# Mutations in a minibinder against a bacterial ester cyclase

The starting design was a helical minibinder of 90 residues, modelled with its second helix lying against a bacterial ester cyclase. Every structure and binding effect described here was computed, not measured.

Target sequence: MTQDENKAVVSRFVEEFWSQGNIAAADELMTADATIVLPGRGQVSKESFKAFAVTLRSAFPDWYSTQEELIAEDDRVGERWTGRGTHRGEFLGVPPTGRQVTVPGFVFYRLTSGKIVEFRGLFDGLSMLHQLGAIPPPEQAEA

Starting binder sequence: SSYNLTHEEKAKLVVRLAEKKSLLYAAGVAYLVLDEEDLKELKKRLRKEDFDLIREYMDAMMSGDFKKIEEARRKIKEYEPKYRRRLRRR

The two are predicted to dock like this:
């Protein structure tokens, strides 16, 4: 697969899985044994990954992931993204707030034969919760 | 930045949220933001029953099994009144 074809697979995955909520895209576009690593959690199963995506869209029905940059070299794709949504449903025990979030992030992918075999994502959960007003503001500890 | 918290600070945040909001609220925040080192700090700061419910919720979320997730949520909700009564006795 060319680097441009790898970028296209990643773009299709992000659009279908995250922005459209088509959970089956993970089965079509990722291998069954794909390595999925999230910061702070280590490796997670594809089932856990899909369950989180369902939870996210349930809480933010208008969730949309914008790909700000894509770079590719050989079998790897690096993505800088911005996710946006309005908090309309319960999110992990937090009642809906009606607030909008803007969540930046990065993913590094590896692909083989047009399928994602590795997903290494970065997600700032504290920032997201802060935007929702779900945790107290950071203390003004600095002097 | 001020939201770059130490393991201890994250654990204290989760405890404070359990007290001020609910155990379910705290469990959701824990799932989103705590790693294994943070959990060691959280375990030190909670009664075993309280910690076990939060950990069970996090494990259910990690499994991806919606039935387990709903069961874990239900257990926390049923337990919450006992937890709240204990807080009032302090």
């Amino acid at each position: 697969m060319t680097q441009d074809e790898n970028k296209a697979v990643v773009s299709r995955f992000v659009e279908e899985f995250w922005s459209q909520g088509n959970i089956a895209a993970a089965d079509e576009l990722m291998t069954a044994d794909a390595t999925i690593v999230l910061p702070g959690r280590g490796q997670v199963s594809k089932e856990s990954f899909k369950a989180f995506a369902v939870t996210l869209r349930s809480a933010f029905p208008d969730w949309y992931s914008t790909q700000e940059e894509l770079i590719a070299e050989d079998d790897r794709v690096g993505e800088r993204w911005t996710g946006r949504g309005t908090h309309r449903g319960e999110f992990l025990g937090v009642p809906p707030t009606g607030r909008q979030v803007t969540v930046p992030g990065f993913v590094f992918y590896r692909l083989t034969s047009g399928k994602i075999v590795e997903f290494r994502g970065l997600f700032d959960g504290l920032s997201m919760l802060h935007q929702l007003g779900a945790i107290p503001p950071p203390e003004q500890a600095e002097a | 930045s001020s939201y770059n918290l130490t393991h201890e600070e994250k654990a204290k945040l989760v405890v404070r949220l359990a007290e001020k909001k609910s155990l379910l609220y705290a469990a959701g925040v824990a799932y989103l933001v705590l790693d294994e080192e943070d959990l060691k700090e959280l375990k030190k700061r909670l009664r075993k029953e309280d910690f076990d419910l939060i950990r069970e919720y996090m494990d259910a979320m990690m499994s991806g099994d919606f039935k387990k997730i709903e069961e874990a949520r239900r257990k926390i909700k049923e337990y919450e009144p006992k937890y709240r009564r204990r807080l009032r006795r302090r």

On binder helix 2, L32 sat among target F52, F91, L92, F123, G125 and L129, with binder Y25, V29, Y31 and V33 making contacts around it. On helix 4, binder M61 and M62 hydrogen-bonded through their backbones to target S48. On helix 5, binder F66 rested on target A51, and binder R73 formed a salt bridge with target E90. Each variant was made from the best design so far, called the parent, and compared with it.

## E36S

Given E36S, the binder was predicted to bind about as well as before. This helix 3 position only grazed target G40, as either glutamate or serine, so removing the charge probably disturbed little. The mutation was not kept.

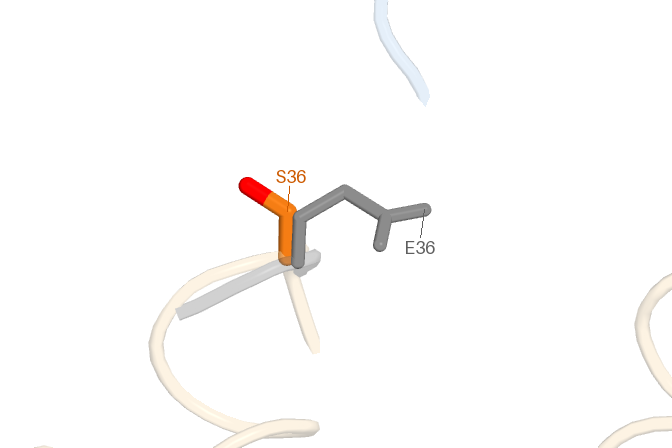
Binder E36S, with no target residue near enough to draw; close-ups show the old side chain in gray, the new one in orange and any target residues in blue. Each close-up shows one of several predicted models, with close polar atoms joined by dashes; the discussion ignores those that don't recur across predictions.

## Y25M

In the predictions, Y25M appeared to boost binding. The tyrosine had lain against target V94, P95 and A134 and hydrogen-bonded to the A134 backbone. Methionine contacted target G93 and V94 instead, while binder L13 lost target P136. A flexible nonpolar chain may have suited this target loop better, though the contacts alone did not explain the gain. This variant became the parent.

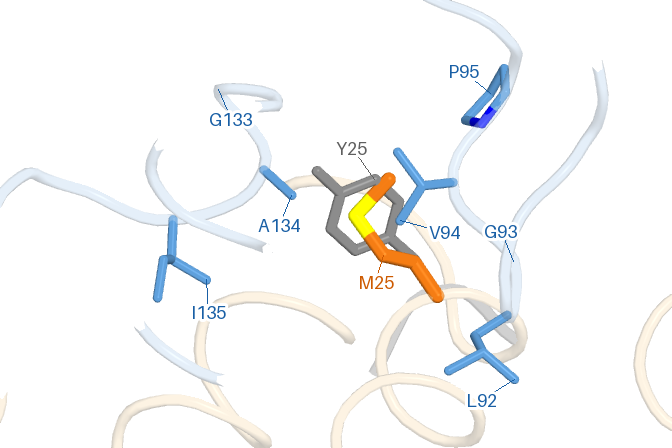
Binder Y25M with target L92 to P95 and G133 to I135.

## D35T

Against the parent, D35T likely tied on predicted binding. In the loop after binder helix 2, both aspartate and threonine rested on target G40, suggesting that this contact did not need a charge. The parent was retained.

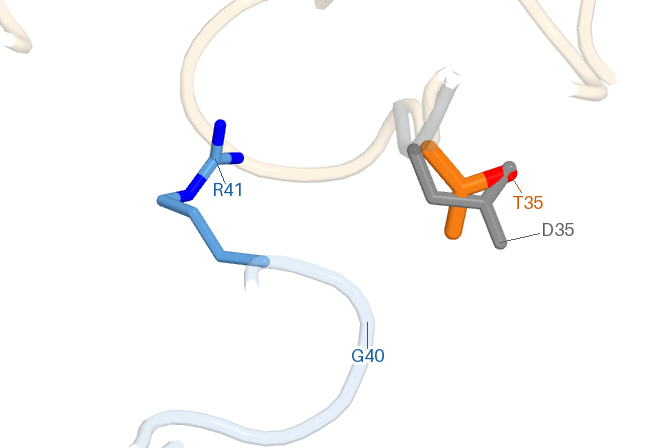
Binder D35T beside target G40 and R41.

## V29E and F66Y

With V29E and F66Y, the binder was expected to bind far worse. Binder V29 had contacted target L129, and binder F66 target A51 and V54, but the variant could not be placed reliably. A carboxylate facing a leucine was a plausible cause, although neither mutation was tested alone. Both were dropped.

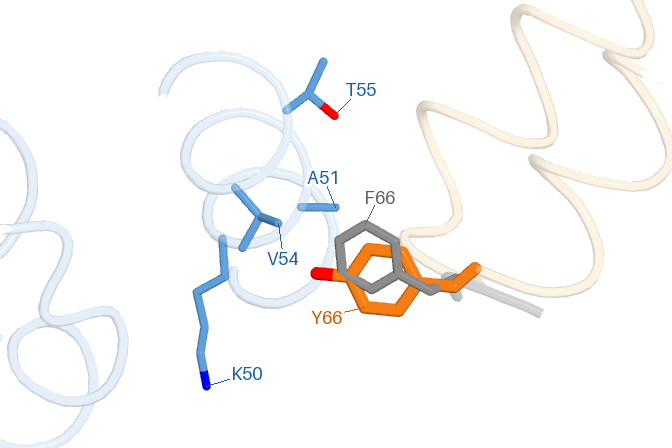
Binder F66Y with target K50, A51, V54 and T55.

## E9W and F66Y

As modelled, E9W with F66Y appeared to compromise binding. On helix 1, binder E9 had made no lasting contact. Tryptophan reached target L126, but binder L5 lost its own contact there, while binder Y66 still met target A51 and V54. Either the exchange at the leucine or the added hydroxyl could have been responsible, and neither mutation was kept.

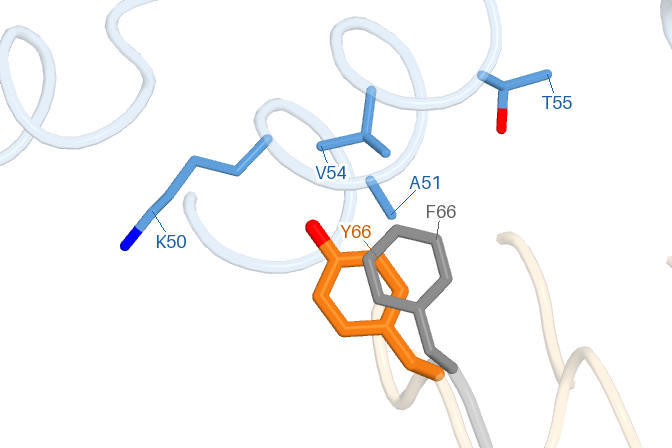
Binder F66Y beside target K50, A51, V54 and T55.

## Y31E

Compared with the parent, Y31E likely lost on computed binding. Binder Y31 had leaned on target F52 and L92, with its backbone hydrogen-bonded to target R41. Glutamate held no stable contact, and the backbone bond from binder L34 to target R41 also disappeared. The ring probably helped seat this stretch in a way that a negative charge could not, even near an arginine. The tyrosine stayed.

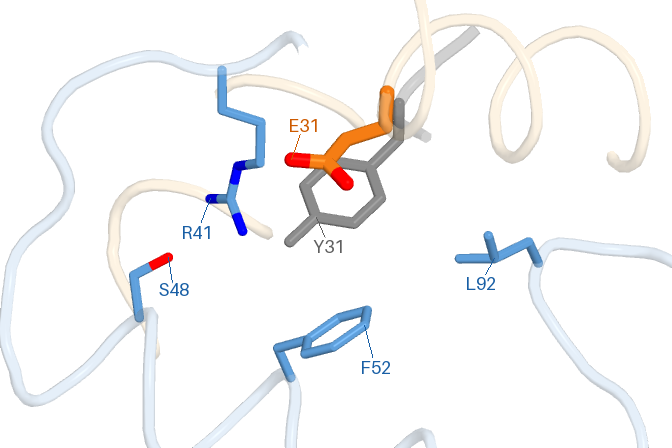
Binder Y31E with target R41, S48, F52 and L92.

## A30F and Y31K

Given A30F and Y31K, the binder was predicted to bind much worse. Binder A30 had only brushed target R41, while binder Y31 had engaged target R41, F52 and L92. No trustworthy pose emerged for the variant. Added bulk, the missing tyrosine ring or a lysine near the target arginine could each have contributed. The pair was discarded.

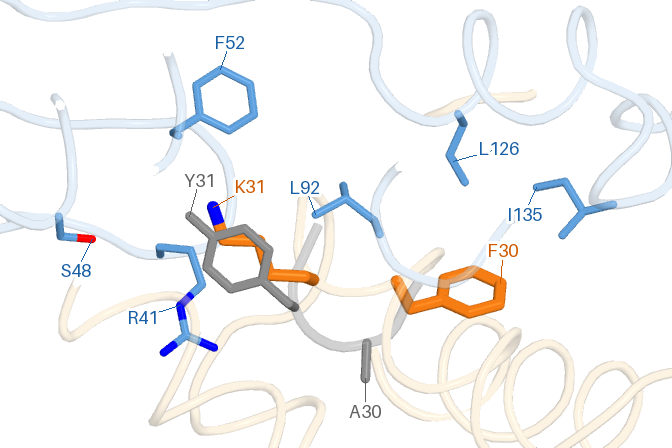
Binder A30F and Y31K with target R41, S48, F52, L92, L126 and I135.

## S63V and F66Y

In the calculations, S63V with F66Y appeared to weaken binding. On binder helix 4, serine had skimmed target E47 and S48, and valine added only a glancing touch on target S45. Binder Y66 lost the packing that phenylalanine had made on target A51 and V54. F66Y had now appeared in three poorer variants, but always with a partner, so its role remained unproven. The parent was unchanged.

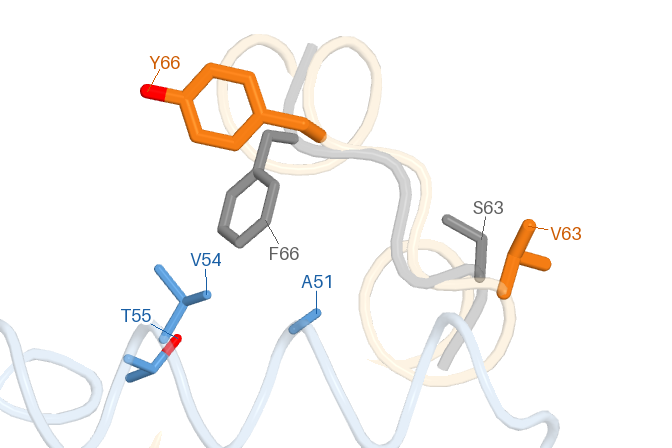
Binder S63V and F66Y with target A51, V54 and T55.

## M61R

Against the parent, M61R likely won on predicted binding by a wide margin. Arginine preserved this helix 4 position's backbone bond to target S48, added a hydrogen bond to target T55 and lay against target L92, although binder M25 lost target G93. Its long aliphatic stem and polar tip probably suited a site offering both a leucine and a hydroxyl. This variant became the parent.

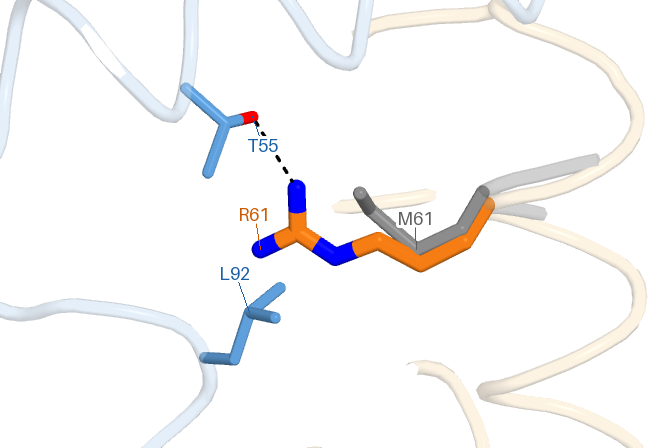
Binder M61R with target T55 and L92.

## Y31R

With Y31R, the binder was expected to bind far worse. The tyrosine had rested against target R41 and L92, whereas the arginine variant had no dependable placement. As with glutamate and lysine here, losing the ring was a likely cause, perhaps compounded by repulsion from target R41. The mutation was dropped.

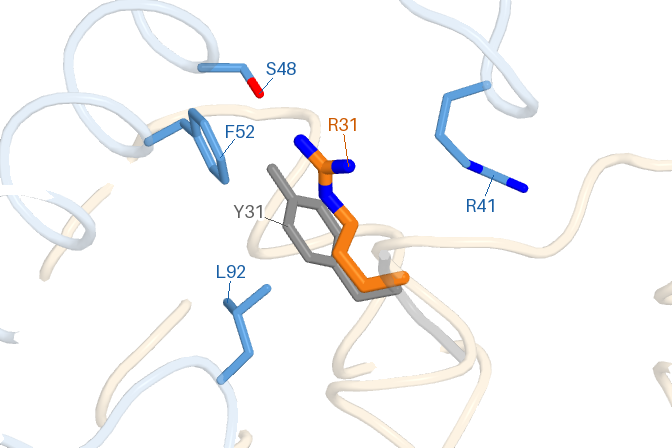
Binder Y31R with target R41, S48, F52 and L92.

## Y3E and L24A

As modelled, Y3E with L24A appeared to compromise binding severely. In the N-terminal loop, binder Y3 had covered target L126 and H130. Glutamate made no persistent contact, and binder L5 also left target L126. On helix 2, binder L24 had pressed on target G93, whereas alanine scarcely reached target L92 and G93. Both mutations removed packing, so either could have mattered. Neither was kept.

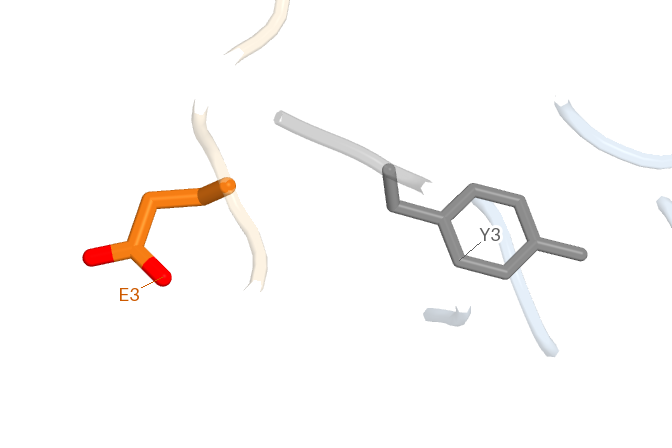
Binder Y3E, with the old binder laid onto the new pose and no target residue close enough to draw.

## M25R and G64D

Relative to the parent, M25R with G64D likely lost heavily on computed binding. Binder M25 had contacted target V94, and binder G64, in a loop, had lightly touched target E47, S48 and A51. The variant's position on the target was uncertain. A charge facing valine or an acid near glutamate might have been unfavorable, but the two were not separated. The parent stood.

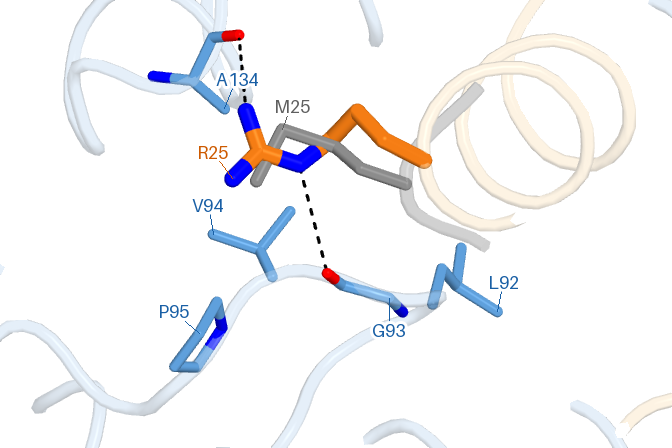
Binder M25R with target L92, G93, V94, P95 and A134.

## M62D and G64D

Given M62D and G64D, the binder was predicted to bind much worse. Binder M62 had nestled against target R41 and V44, with a backbone bond to target S48. Aspartate traded these for a salt bridge to target R41. Binder D64, where glycine had hardly touched, hydrogen-bonded to target S45 and pressed against target E47, while binder M25 regained target G93. The new polar contacts apparently did not offset lost packing or neighboring negative charges. Both mutations were discarded.

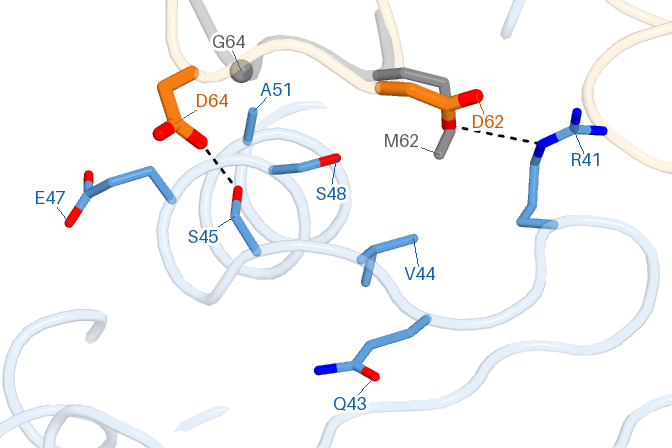
Binder M62D and G64D with target R41, V44, S45, E47 and S48.

## S2L and Y3R

In the predictions, S2L with Y3R appeared to reduce binding. Binder position 2 went from grazing target P138 to contacting target D124, while binder R3 lost the tyrosine's hold on target L126 and H130. This echoed the Y3E variant and suggested a useful ring, though neither variant isolated it. The pair was not kept.

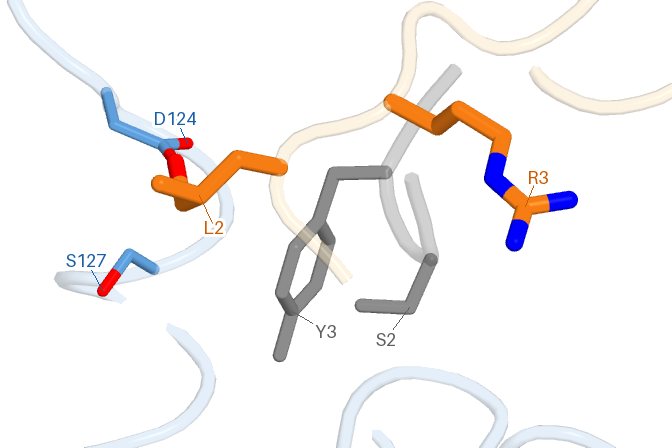
Binder S2L and Y3R with target D124 and S127, the old binder laid onto the new pose.

## M25L and R61K

Against the parent, M25L with R61K likely lost on predicted binding by a large margin. Binder L25 contacted target A134 in place of V94. Binder K61 retained the backbone bond to target S48 but lacked arginine's contacts with target T55 and L92. Elsewhere, binder L13 shifted from target I135 to L126, and binder L5 and D35 lost packing. A positive charge alone may have been insufficient at position 61, though M25L could have shared the blame. The parent was retained.

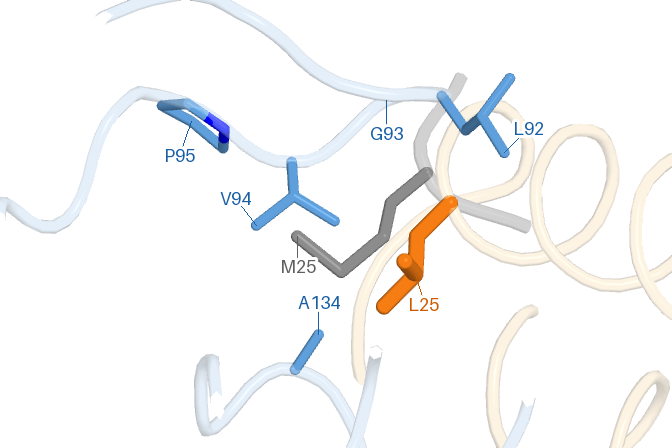
Binder M25L with target L92, G93, V94, P95 and A134.

## S2Y and F51W

With S2Y and F51W, the binder was expected to bind better. Where serine had only brushed target P138, binder Y2 spread across target L126, H130, I135, P137 and P138, hydrogen-bonding to H130 and the P136 backbone. Binder L13 regained target P136, and binder L5 lost target L126. Binder position 51, on helix 4, made no consistent contact before or after. The contacts pointed toward the tyrosine, but an indirect effect of tryptophan remained possible. Both passed into the new parent.

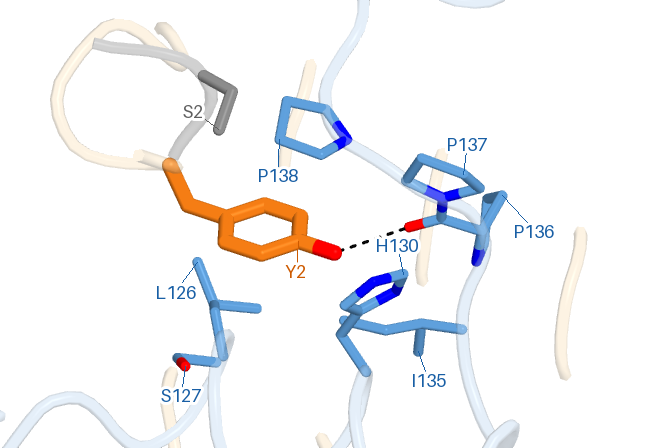
Binder S2Y with target L126, S127, H130 and I135 to P138, the old binder laid onto the new pose.

## L17V and D35T

As computed, L17V with D35T appeared to boost binding. Both sites stayed marginal, with binder position 17 on helix 1 skimming target A134 and I135, and binder position 35 skimming target G40 and R41. However, binder K21 gained a hydrogen bond to the target G133 backbone, binder M25 reached target A134, and binder V29 reached target I135. The smaller valine may have let its neighbors settle closer, although D35T had tied alone only on an earlier parent. Both were carried forward.

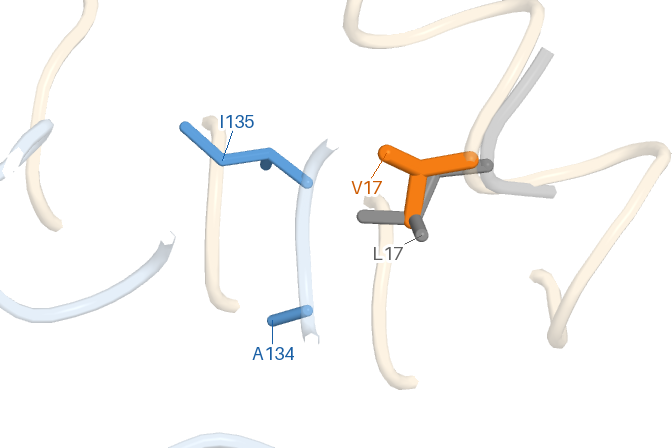
Binder L17V beside target A134 and I135.

## Y31W

Against the parent, Y31W likely tied on predicted binding. Tryptophan preserved the backbone bond to target R41 and the packing against target R41 and L92, and also reached target F52. Unlike the charged replacements, another aromatic seemed able to do tyrosine's job, but its extra contact brought no clear benefit. The tyrosine stayed.

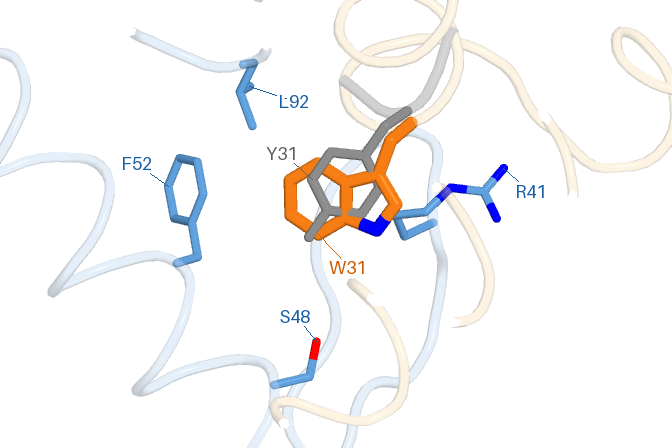
Binder Y31W with target R41, S48, F52 and L92.

## R16Y and Y31W

Given R16Y and Y31W, the binder was predicted to bind much as the parent did. On helix 1, binder R16 had hardly reached target P136 and Q140, whereas tyrosine settled on P136. Binder W31 again added target F52. Binder M25 gained target G93, but binder V29 lost target I135, so gains and losses may have cancelled. Neither mutation was kept.

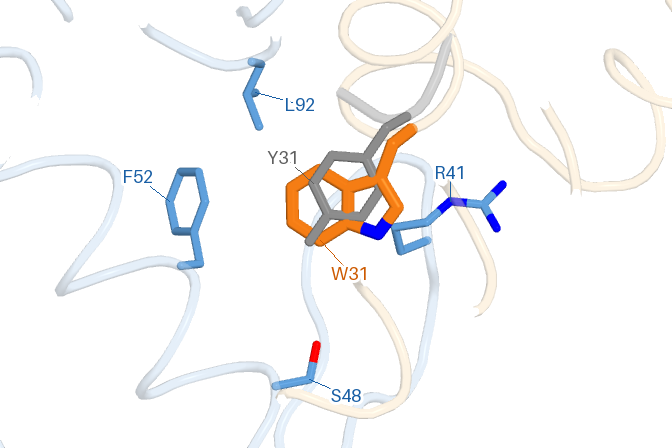
Binder Y31W beside target R41, S48, F52 and L92.

## The final design: S2Y, L17V, Y25M, D35T, F51W and M61R

The best design overall was the variant that added L17V and D35T. It was predicted to bind far better than the starting design, and its interface was modelled with confidence.

Final binder sequence: SYYNLTHEEKAKLVVRVAEKKSLLMAAGVAYLVLTEEDLKELKKRLRKEDWDLIREYMDARMSGDFKKIEEARRKIKEYEPKYRRRLRRR

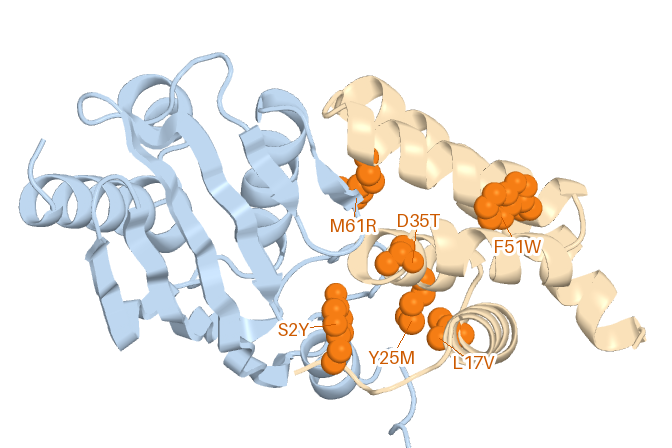
The whole final complex, with the target in pale blue, the binder in pale orange and side chains that differ from the start as orange spheres.

## What this target wanted from a binder

The predictions favored a nonpolar face on binder helix 2. Binder V29, L32 and V33 covered the patch around target F52, L92, F123, L126 and L129, although L32 and V33 were never varied. Binder position 31 did best with an aromatic ring, and methionine outperformed tyrosine at position 25.

The clearest single gain came from arginine at binder position 61, reaching target T55 and L92. Nearby, the favored design kept binder M62 against target R41 and V44, binder F66 against target A51 and V54, and binder R73 paired with target E90. Tyrosines at binder positions 2 and 3 and valine at 17 also looked useful, on evidence from paired mutations only.

The predictions disfavored replacing packing residues with charged ones, directly at binder position 31 and in paired mutations at 3, 25, 29 and 62. Variants containing G64D, F66Y, L24A, or M25L with R61K also fared poorly, though none of these was isolated. Polar contacts were favored when they came with packing, and not when they replaced it.